The target is a bacterial cupin type-2 domain protein: MKKCVDYFKEAEFLEEALNKVTHIKTEELGSDVYYFKSGQVLDFHRHKSDQIFFVLKGEGTFYLEDQDGNTEQYDVRPGFSMLAPKTVWHKLVNTGSDELIAVQVTYLPTDLEQKK

The starting binder is a nanobody: EVQLVESGGGLVQPGGSLRLSCAASGVTGSITLVGWFRQAPGKGREFVATHFSDDYTSRTNYADSVKGRFTISRDNAGNSVYLQMNSLRAEDTAVYYCLFVVHNGESPTGTYHYWGQGTQVTVSS

Predicted starting complex, target first:
């Protein structure tokens, strides 16, 4: 089990898909890192677990949409942390001109659901 | 298949203007980002301007070296991108490449980068 990771040295960006990598996972905690090229999208989805995102590099836009259709939007940069509350739709996009790295941490199980 | 056709490059004197165009055909999916990058002799490719848009957000970014002189724009149909270049300097001499980034909609993470063939801009007295 990997207990320490350098997200910058391990970074890999793909031309044809947003790269999602699980470096650290236990029975109770999951952590994924997302490597976005400019314009790449983690489109709307939700989980039954709360999730926290951290921006390590680059600029992005974080979106939330609740079950009543109310929306929130945040421009994010390194040093930002973002809550995706359980059952709330969330989306993260690299709206900048350079690479975006964001780490997500959550408790398991998540029960992922894609919107539409 | 996606095809990008760039035009508008050429030779111009310092202080002059050029307008670059890039037209895309065969795009299936949502164009999330369009942009211009350039490569001068002996250098790597560098960012010039990008325009991101989706149903929620529109964001324009410029390299510091071109702010106030260059303007990126996109037509309402969304399949063409332009770069208006004013007050040109010798340092702007480069091959300019357009970029289209397309989200294909098959998965939340599916994205494709398409690059143009490049058009030469030469600023010389």
């Amino acid at each position: 089990m990997k207990k320490c990771v350098d997200y910058f040295k391990e970074a890999e960006f793909l031309e044809e898909a947003l790269n999602k990598v699980t470096h650290i996972k236990t029975e109770e905690l999951g952590s994924d890192v997302y490597y976005f090229k400019s314009g790449q999208v983690l489109d709307f989805h939700r989980h039954k677990s709360d999730q926290i995102f951290f921006v390590l590099k680059g600029e992005g836009t974080f979106y939330l949409e609740d079950q009543d259709g109310n929306t929130e939007q945040y421009d994010v940069r390194p040093g930002f942390s973002m809550l995706a509350p359980k059952t709330v739709w969330h989306k993260l996009v690299n709206t900048g001109s350079d690479e975006l790295i964001a780490v997500q941490v959550t408790y398991l199980p998540t029960d992922l659901e894609q919107k539409k | 298949e996606v095809q990008l056709v760039e035009s508008g490059g050429g030779l111009v004197q310092p202080g002059g203007s050029l307008r670059l165009s890039c037209a895309a055909s065969g795009v299936t999916g949502s164009i999330t980002l369009v942009g211009w990058f350039r490569q001068a002799p002996g250098k790597g490719r560098e960012f010039v301007a990008t325009h991101f848009s989706d149903d929620y957000t529109s964001r324009t970014n410029y390299a510091d070296s071109v702010k106030g002189r260059f303007t990126i724009s996109r037509d309402n149909a969304g399949n063409s991108v332009y770069l208006q270049m004013n007050s040109l300097r010798a340092e702007d001499t480069a091959v300019y490449y357009c970029l289209f980034v397309v989200h294909n909609g098959e998965s939340p993470t599916g994205t494709y980068h398409y690059w143009g063939q490049g058009t030469q801009v030469t600023v010389s007295s």

In the starting model, the binder's CDR3 loop pairs backbone to backbone with target E15 to L18 and D43. CDR1 rests against target S38 and G39, while CDR2 covers a strand surface bearing target Y63, K91 and V93. Numbering is sequential along each chain.

All structures and outcomes here are computed predictions, untested by experiment. Each step changes the parent sequence, meaning the best binder so far.

Step 1. What does D to R at position 54 do to predicted binding?

Result: It becomes much weaker. In CDR2, binder D54 hydrogen-bonds to target Y63 and forms a salt bridge with target K91. The variant has no reliable pose, but a positive charge facing that lysine is a likely cause.

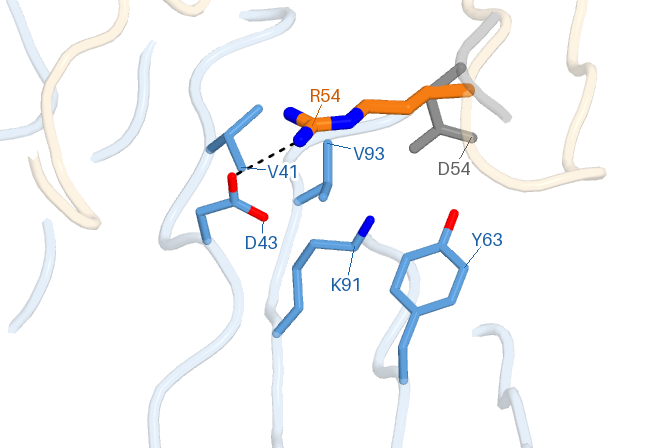
D to R at binder position 54 near target Y63 and K91, with the old side chain gray, the new one orange and target residues blue. The close-ups each come from a single predicted structure, whose polar contacts are dashed; the text counts only contacts that most of the models share.

Step 2. Does V to I at position 101 favour or disfavour binding in the model?

Result: It disfavours binding. Binder V101, in CDR3, lies against target G39. The model cannot place the variant confidently, though room for an extra carbon may be lacking so near the target's backbone.

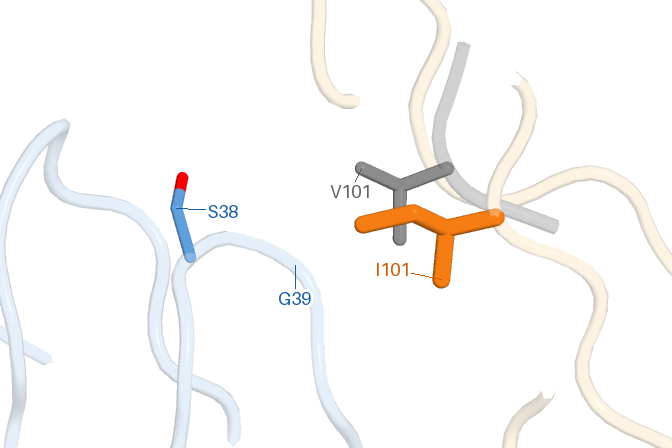
V to I at binder position 101, beside target S38 and G39.

Step 3. Does T to I at position 111 tighten or loosen the modelled complex?

Result: It loosens it greatly. Binder T111, in CDR3, pairs with the backbone of target E16 and A17 and touches target Q40. The variant's pose is uncertain; this spot may need a small, polar side chain.

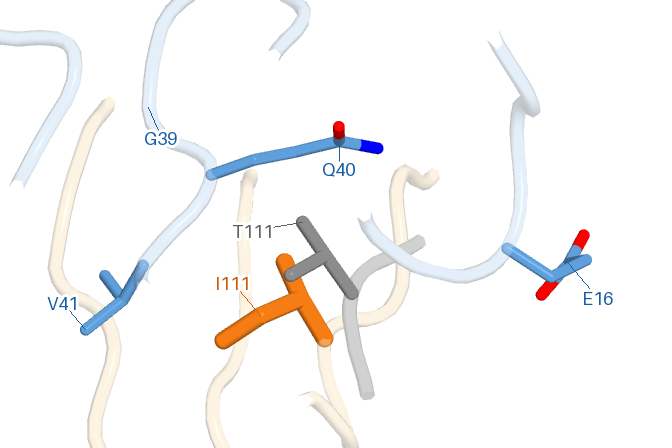
T to I at binder position 111, near target E16, Q40 and V41.

Step 4. Does P to L at position 108 raise predicted binding?

Result: It does, greatly. Leucine keeps proline's backbone hydrogen bond to target D43 and its packing against target D43 and Q114, and also reaches target L42 and H45. It probably fills a patch that proline only partly covers. Nearby, binder H103 gains contact with target V41 and D43, and binder T111 gains a hydrogen bond to target Q40. This variant becomes the parent sequence.

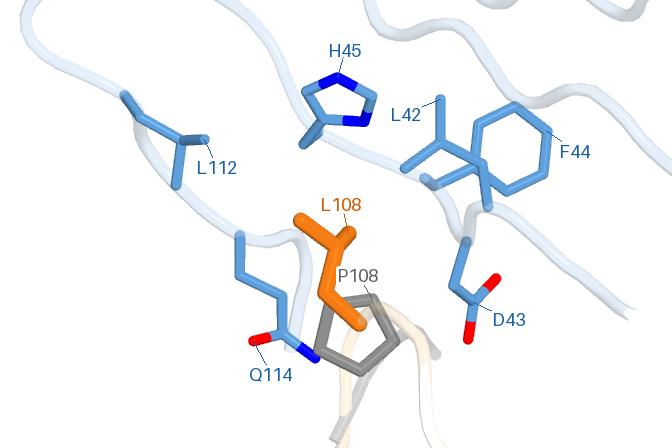
P to L at binder position 108, among target L42, D43, H45 and Q114.

Step 5. Is L to G at position 108 expected to impair binding?

Result: Yes, severely. No dependable pose emerges. Glycine has no side chain to lay against target L42, H45 and Q114, and it may also make CDR3 too flexible.

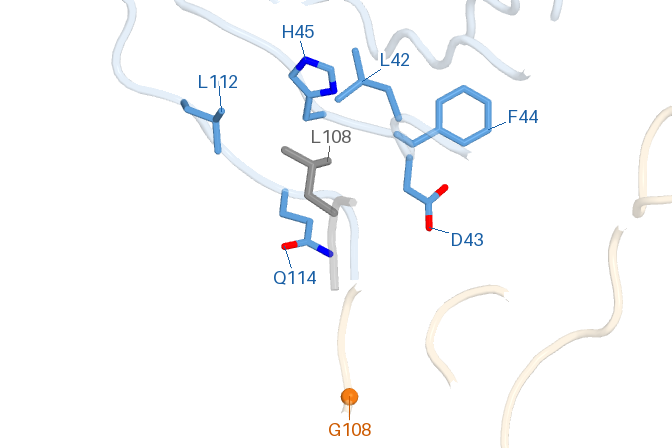
L to G at binder position 108, overlaid on the parent's pose near target L42, H45 and Q114.

Step 6. Is predicted binding diminished by F to Y at position 52?

Result: No, it is enhanced. This CDR2 ring still lies on target V93 and T95 but leaves target G39, while binder T57 gains packing against target Y63. The new hydroxyl has no evident partner, so the contacts do not fully explain the gain. The change is carried forward.

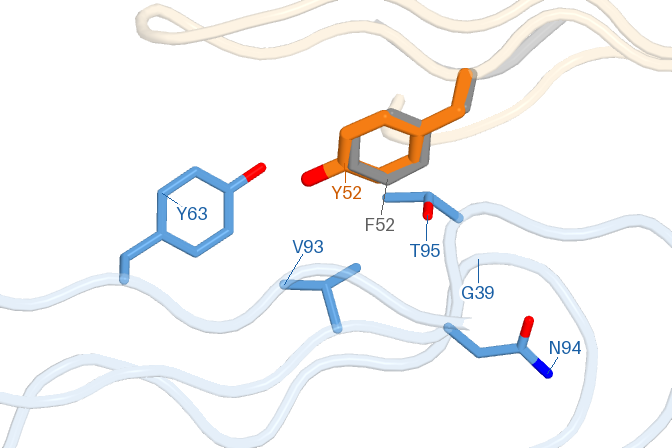
F to Y at binder position 52, near target G39, V93 and T95.

Step 7. How does T to W at position 32 affect predicted binding?

Result: It becomes far weaker. Binder T32, in CDR1, hydrogen-bonds to the backbone of target G39. The variant cannot be placed reliably, but tryptophan lacks the hydroxyl and is probably too bulky here.

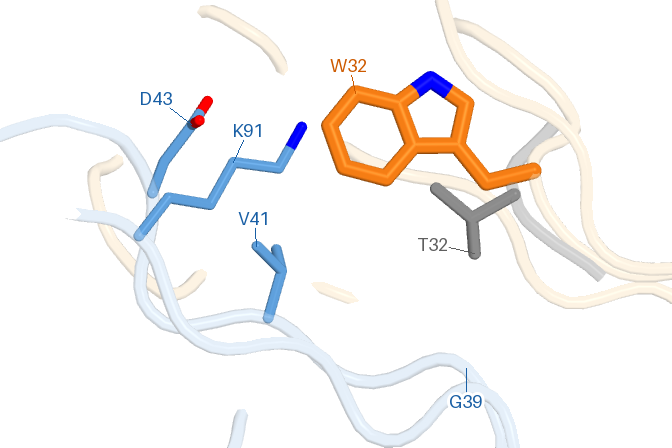
T to W at binder position 32, near target G39 and V41.

Step 8. Does the model favour or disfavour Y to T at position 56?

Result: It strongly disfavours it. Binder Y56 extends from CDR2 to target F44 and Y63. Threonine may be too short to reach this surface, although the variant's pose is unresolved.

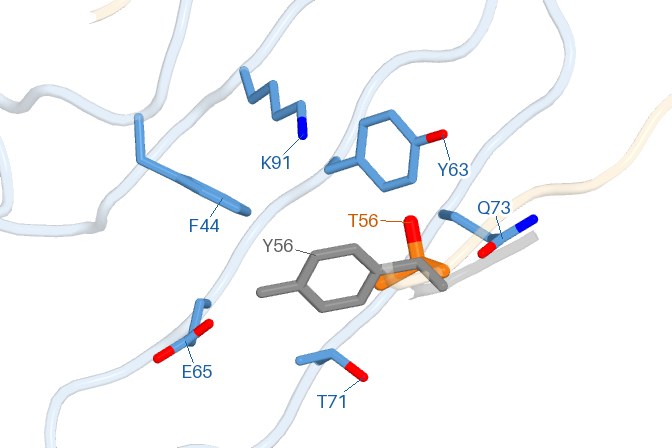
Y to T at binder position 56, overlaid on the parent's pose near target F44 and Y63.

Step 9. In the model, does T to L at position 57 tighten or loosen the complex?

Result: It loosens it. Leucine keeps contact with target Y63 and adds target T61, but gives up threonine's hydrogen bond to target Q73. Binder R59 also loses its salt bridge with target E59 and its contact with target T95. The new packing apparently cannot repay these losses.

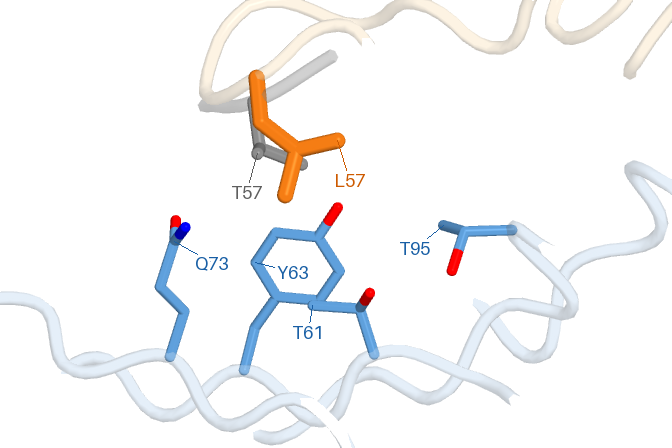
T to L at binder position 57, near target T61, Y63 and Q73.

Step 10. Do T to A at position 32 and L to F at position 108 together raise predicted binding?

Result: They don't; they lower it sharply, leaving no trustworthy pose. Alanine has no hydroxyl for the backbone of target G39, and phenylalanine may crowd target L42 and H45. Either could be responsible.

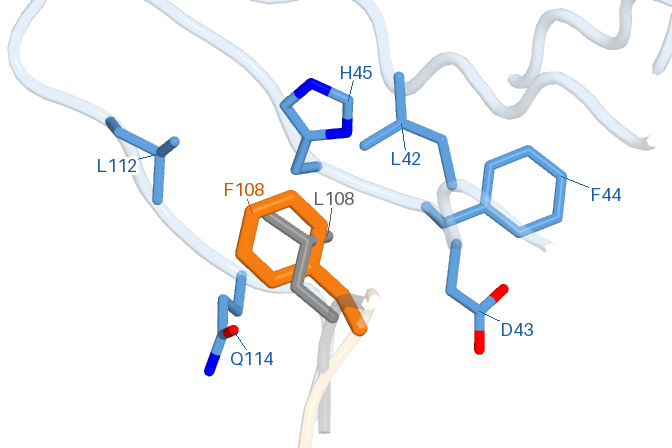
L to F at binder position 108, near target L42, D43 and H45.

Step 11. Do Y to R at position 56 and H to W at position 113 impair modelled binding?

Result: No, they improve it. Binder R56 leaves target F44, keeps Y63, reaches T71 and forms a salt bridge with target E65. In CDR3, binder W113 retains histidine's contacts with target E15, K37 and S38 and adds packing against E15. Binder W115 also gains a hydrogen bond to target E15, and binder N61 replaces T50 against target S97. Charge pairing and a broader ring could both help, but neither change is tested alone. Both join the parent sequence.

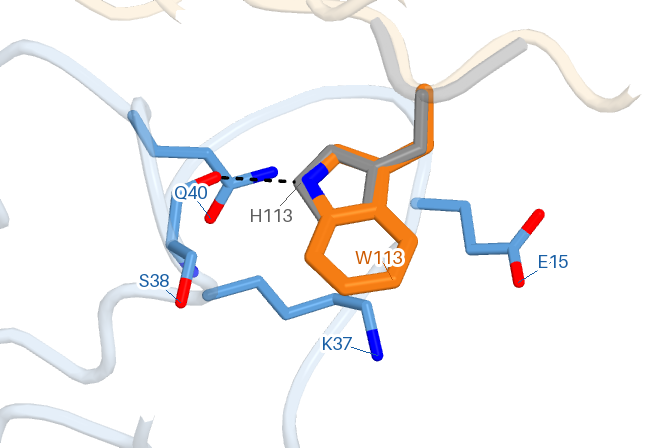
H to W at binder position 113, near target E15, K37 and S38.

Step 12. Is computed binding diminished with G to N at position 110 and T to W at position 111?

Result: Yes, greatly. Binder G110 only brushes target E16 and A17, while binder T111 hydrogen-bonds to both and to target Q40 and V41. Enlarging either residue might disrupt this close fit, but the pose is uncertain and their effects cannot be separated.

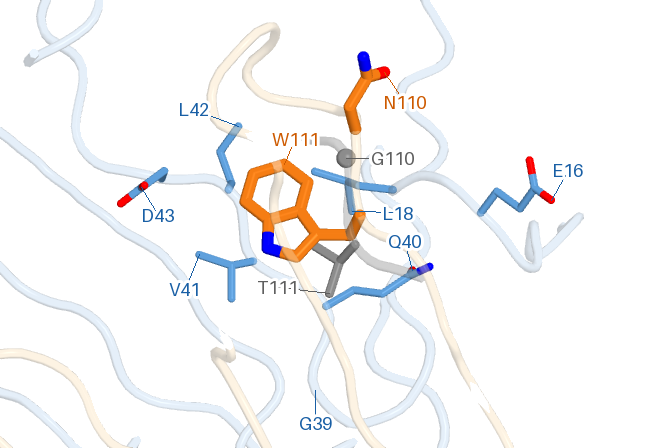
G to N at binder position 110 and T to W at 111, near target E16, Q40 and V41.

Step 13. What follows for predicted binding from L to H at position 33 with L to F at position 108?

Result: It becomes much weaker, with no reliable pose. Binder L33 rests on target S38 and G39, where a polar ring may fit poorly. Phenylalanine at 108 now appears in two weaker variants, which is suggestive, but each carries another change.

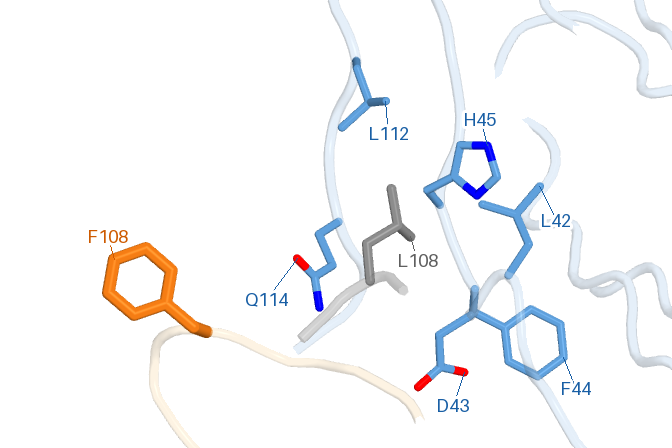
L to F at binder position 108, overlaid on the parent's pose near target L42, H45 and Q114.

Step 14. Is T to I at position 32 predicted to favour or disfavour binding?

Result: It strongly disfavours binding. Isoleucine merely grazes target G39 and V41, and the hydrogen bond to the G39 backbone is gone. Since isoleucine is branched like threonine, the missing hydroxyl is a likely cause.

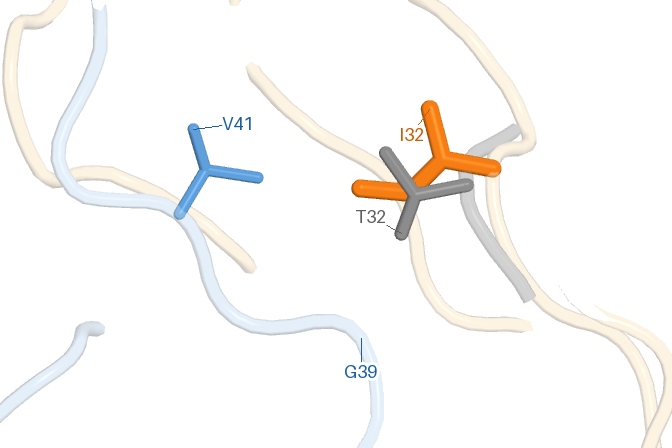
T to I at binder position 32, beside target G39 and V41.

Step 15. Do Y to R at position 52 and T to Y at position 111 tighten or loosen the modelled complex?

Result: They loosen it greatly. Arginine replaces the ring lying on target V93 and T95, and tyrosine brings bulk to the close fit beside target Q40. The pose is unclear, and either change could be the cause.

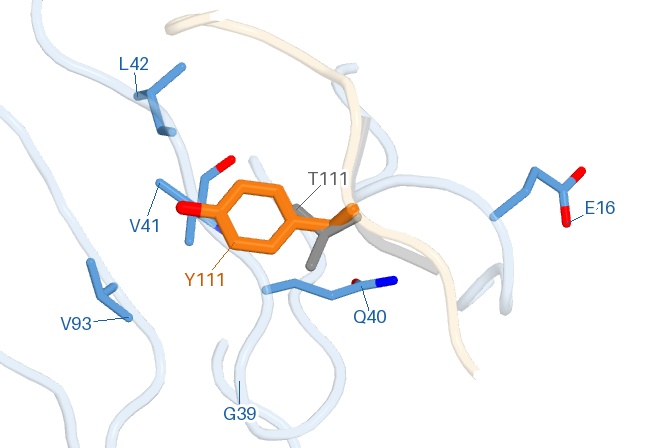
T to Y at binder position 111, overlaid on the parent's pose near target E16, Q40 and V41.

Step 16. Does Y to H at position 52 raise binding in the model?

Result: It doesn't; it lowers it steeply. The variant's placement is doubtful, but histidine's smaller, more polar ring probably covers target V93 and T95 less well than phenylalanine or tyrosine.

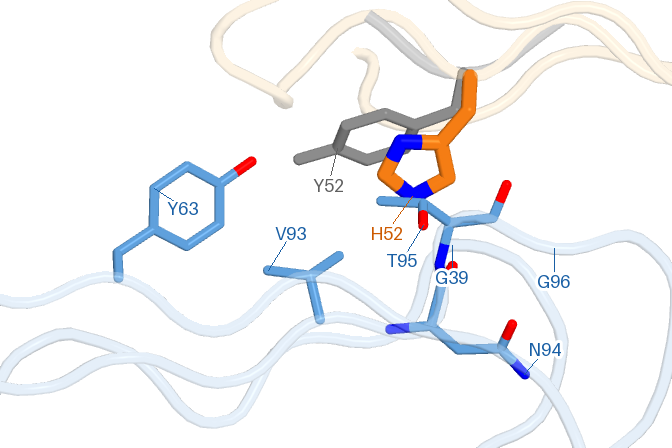
Y to H at binder position 52, overlaid on the parent's pose near target V93 and T95.

Step 17. Does T to S at position 32 impair predicted binding?

Result: No, binding is left about the same. Serine keeps the hydrogen bond to target G39, although binder T111 loses its backbone bond to target E16. Set beside isoleucine and tryptophan, this suggests that the hydroxyl is what counts. The parent sequence keeps threonine.

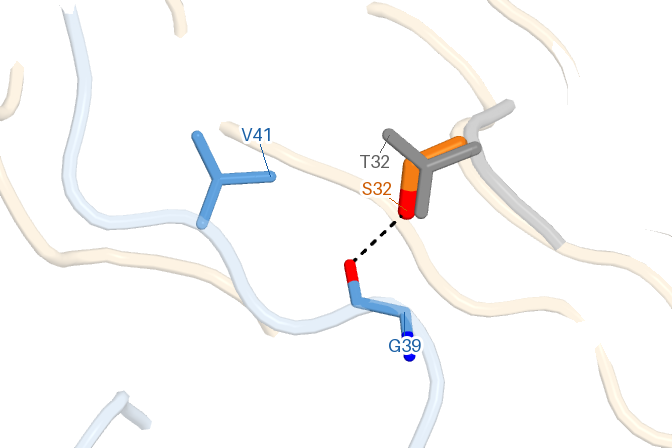
T to S at binder position 32, beside target G39 and V41.

Step 18. Is modelled binding diminished by S to N at position 107?

Result: No, it is essentially unchanged. Serine skims target D43 and Q114, and asparagine only Q114, so this CDR3 side chain probably contributes little. Binder L108 gains contact with target L112, while binder T111 loses its backbone bond to target E16. The change is not kept.

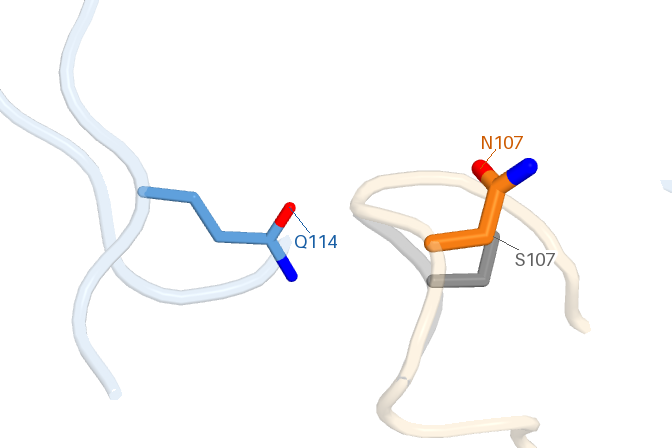
S to N at binder position 107, beside target Q114.

The best design carries F to Y at position 52, Y to R at 56, P to L at 108 and H to W at 113. It has a confidently modelled interface and is predicted to bind far better than the starting nanobody.

Its sequence is: EVQLVESGGGLVQPGGSLRLSCAASGVTGSITLVGWFRQAPGKGREFVATHYSDDRTSRTNYADSVKGRFTISRDNAGNSVYLQMNSLRAEDTAVYYCLFVVHNGESLTGTYWYWGQGTQVTVSS

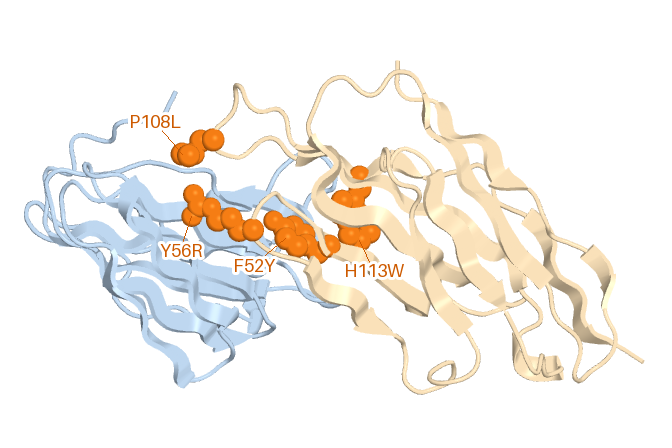
The whole final complex, with the target pale blue, the binder pale orange and the changed side chains as orange spheres.

For this target, the predictions favour a CDR3 that pairs with the backbone of target E15 to L18 and D43. They favour leucine at binder position 108 against target L42 and H45, with compact valine at 101 and threonine at 111. CDR1 does best with a small hydroxyl side chain at 32 for the backbone of target G39.

In CDR2, the model prefers tyrosine at 52 over target V93 and T95, aspartate at 54 facing target K91, and threonine at 57 for target Q73. Arginine at binder position 56, reaching target E65, and tryptophan at 113, against target E15 and K37, are favoured as a pair.

The predictions argue against extra bulk at binder positions 101 and 111, losing the hydroxyl at 32 or 57, histidine at 52, positive charge at 54, a short side chain at 56 and glycine at 108.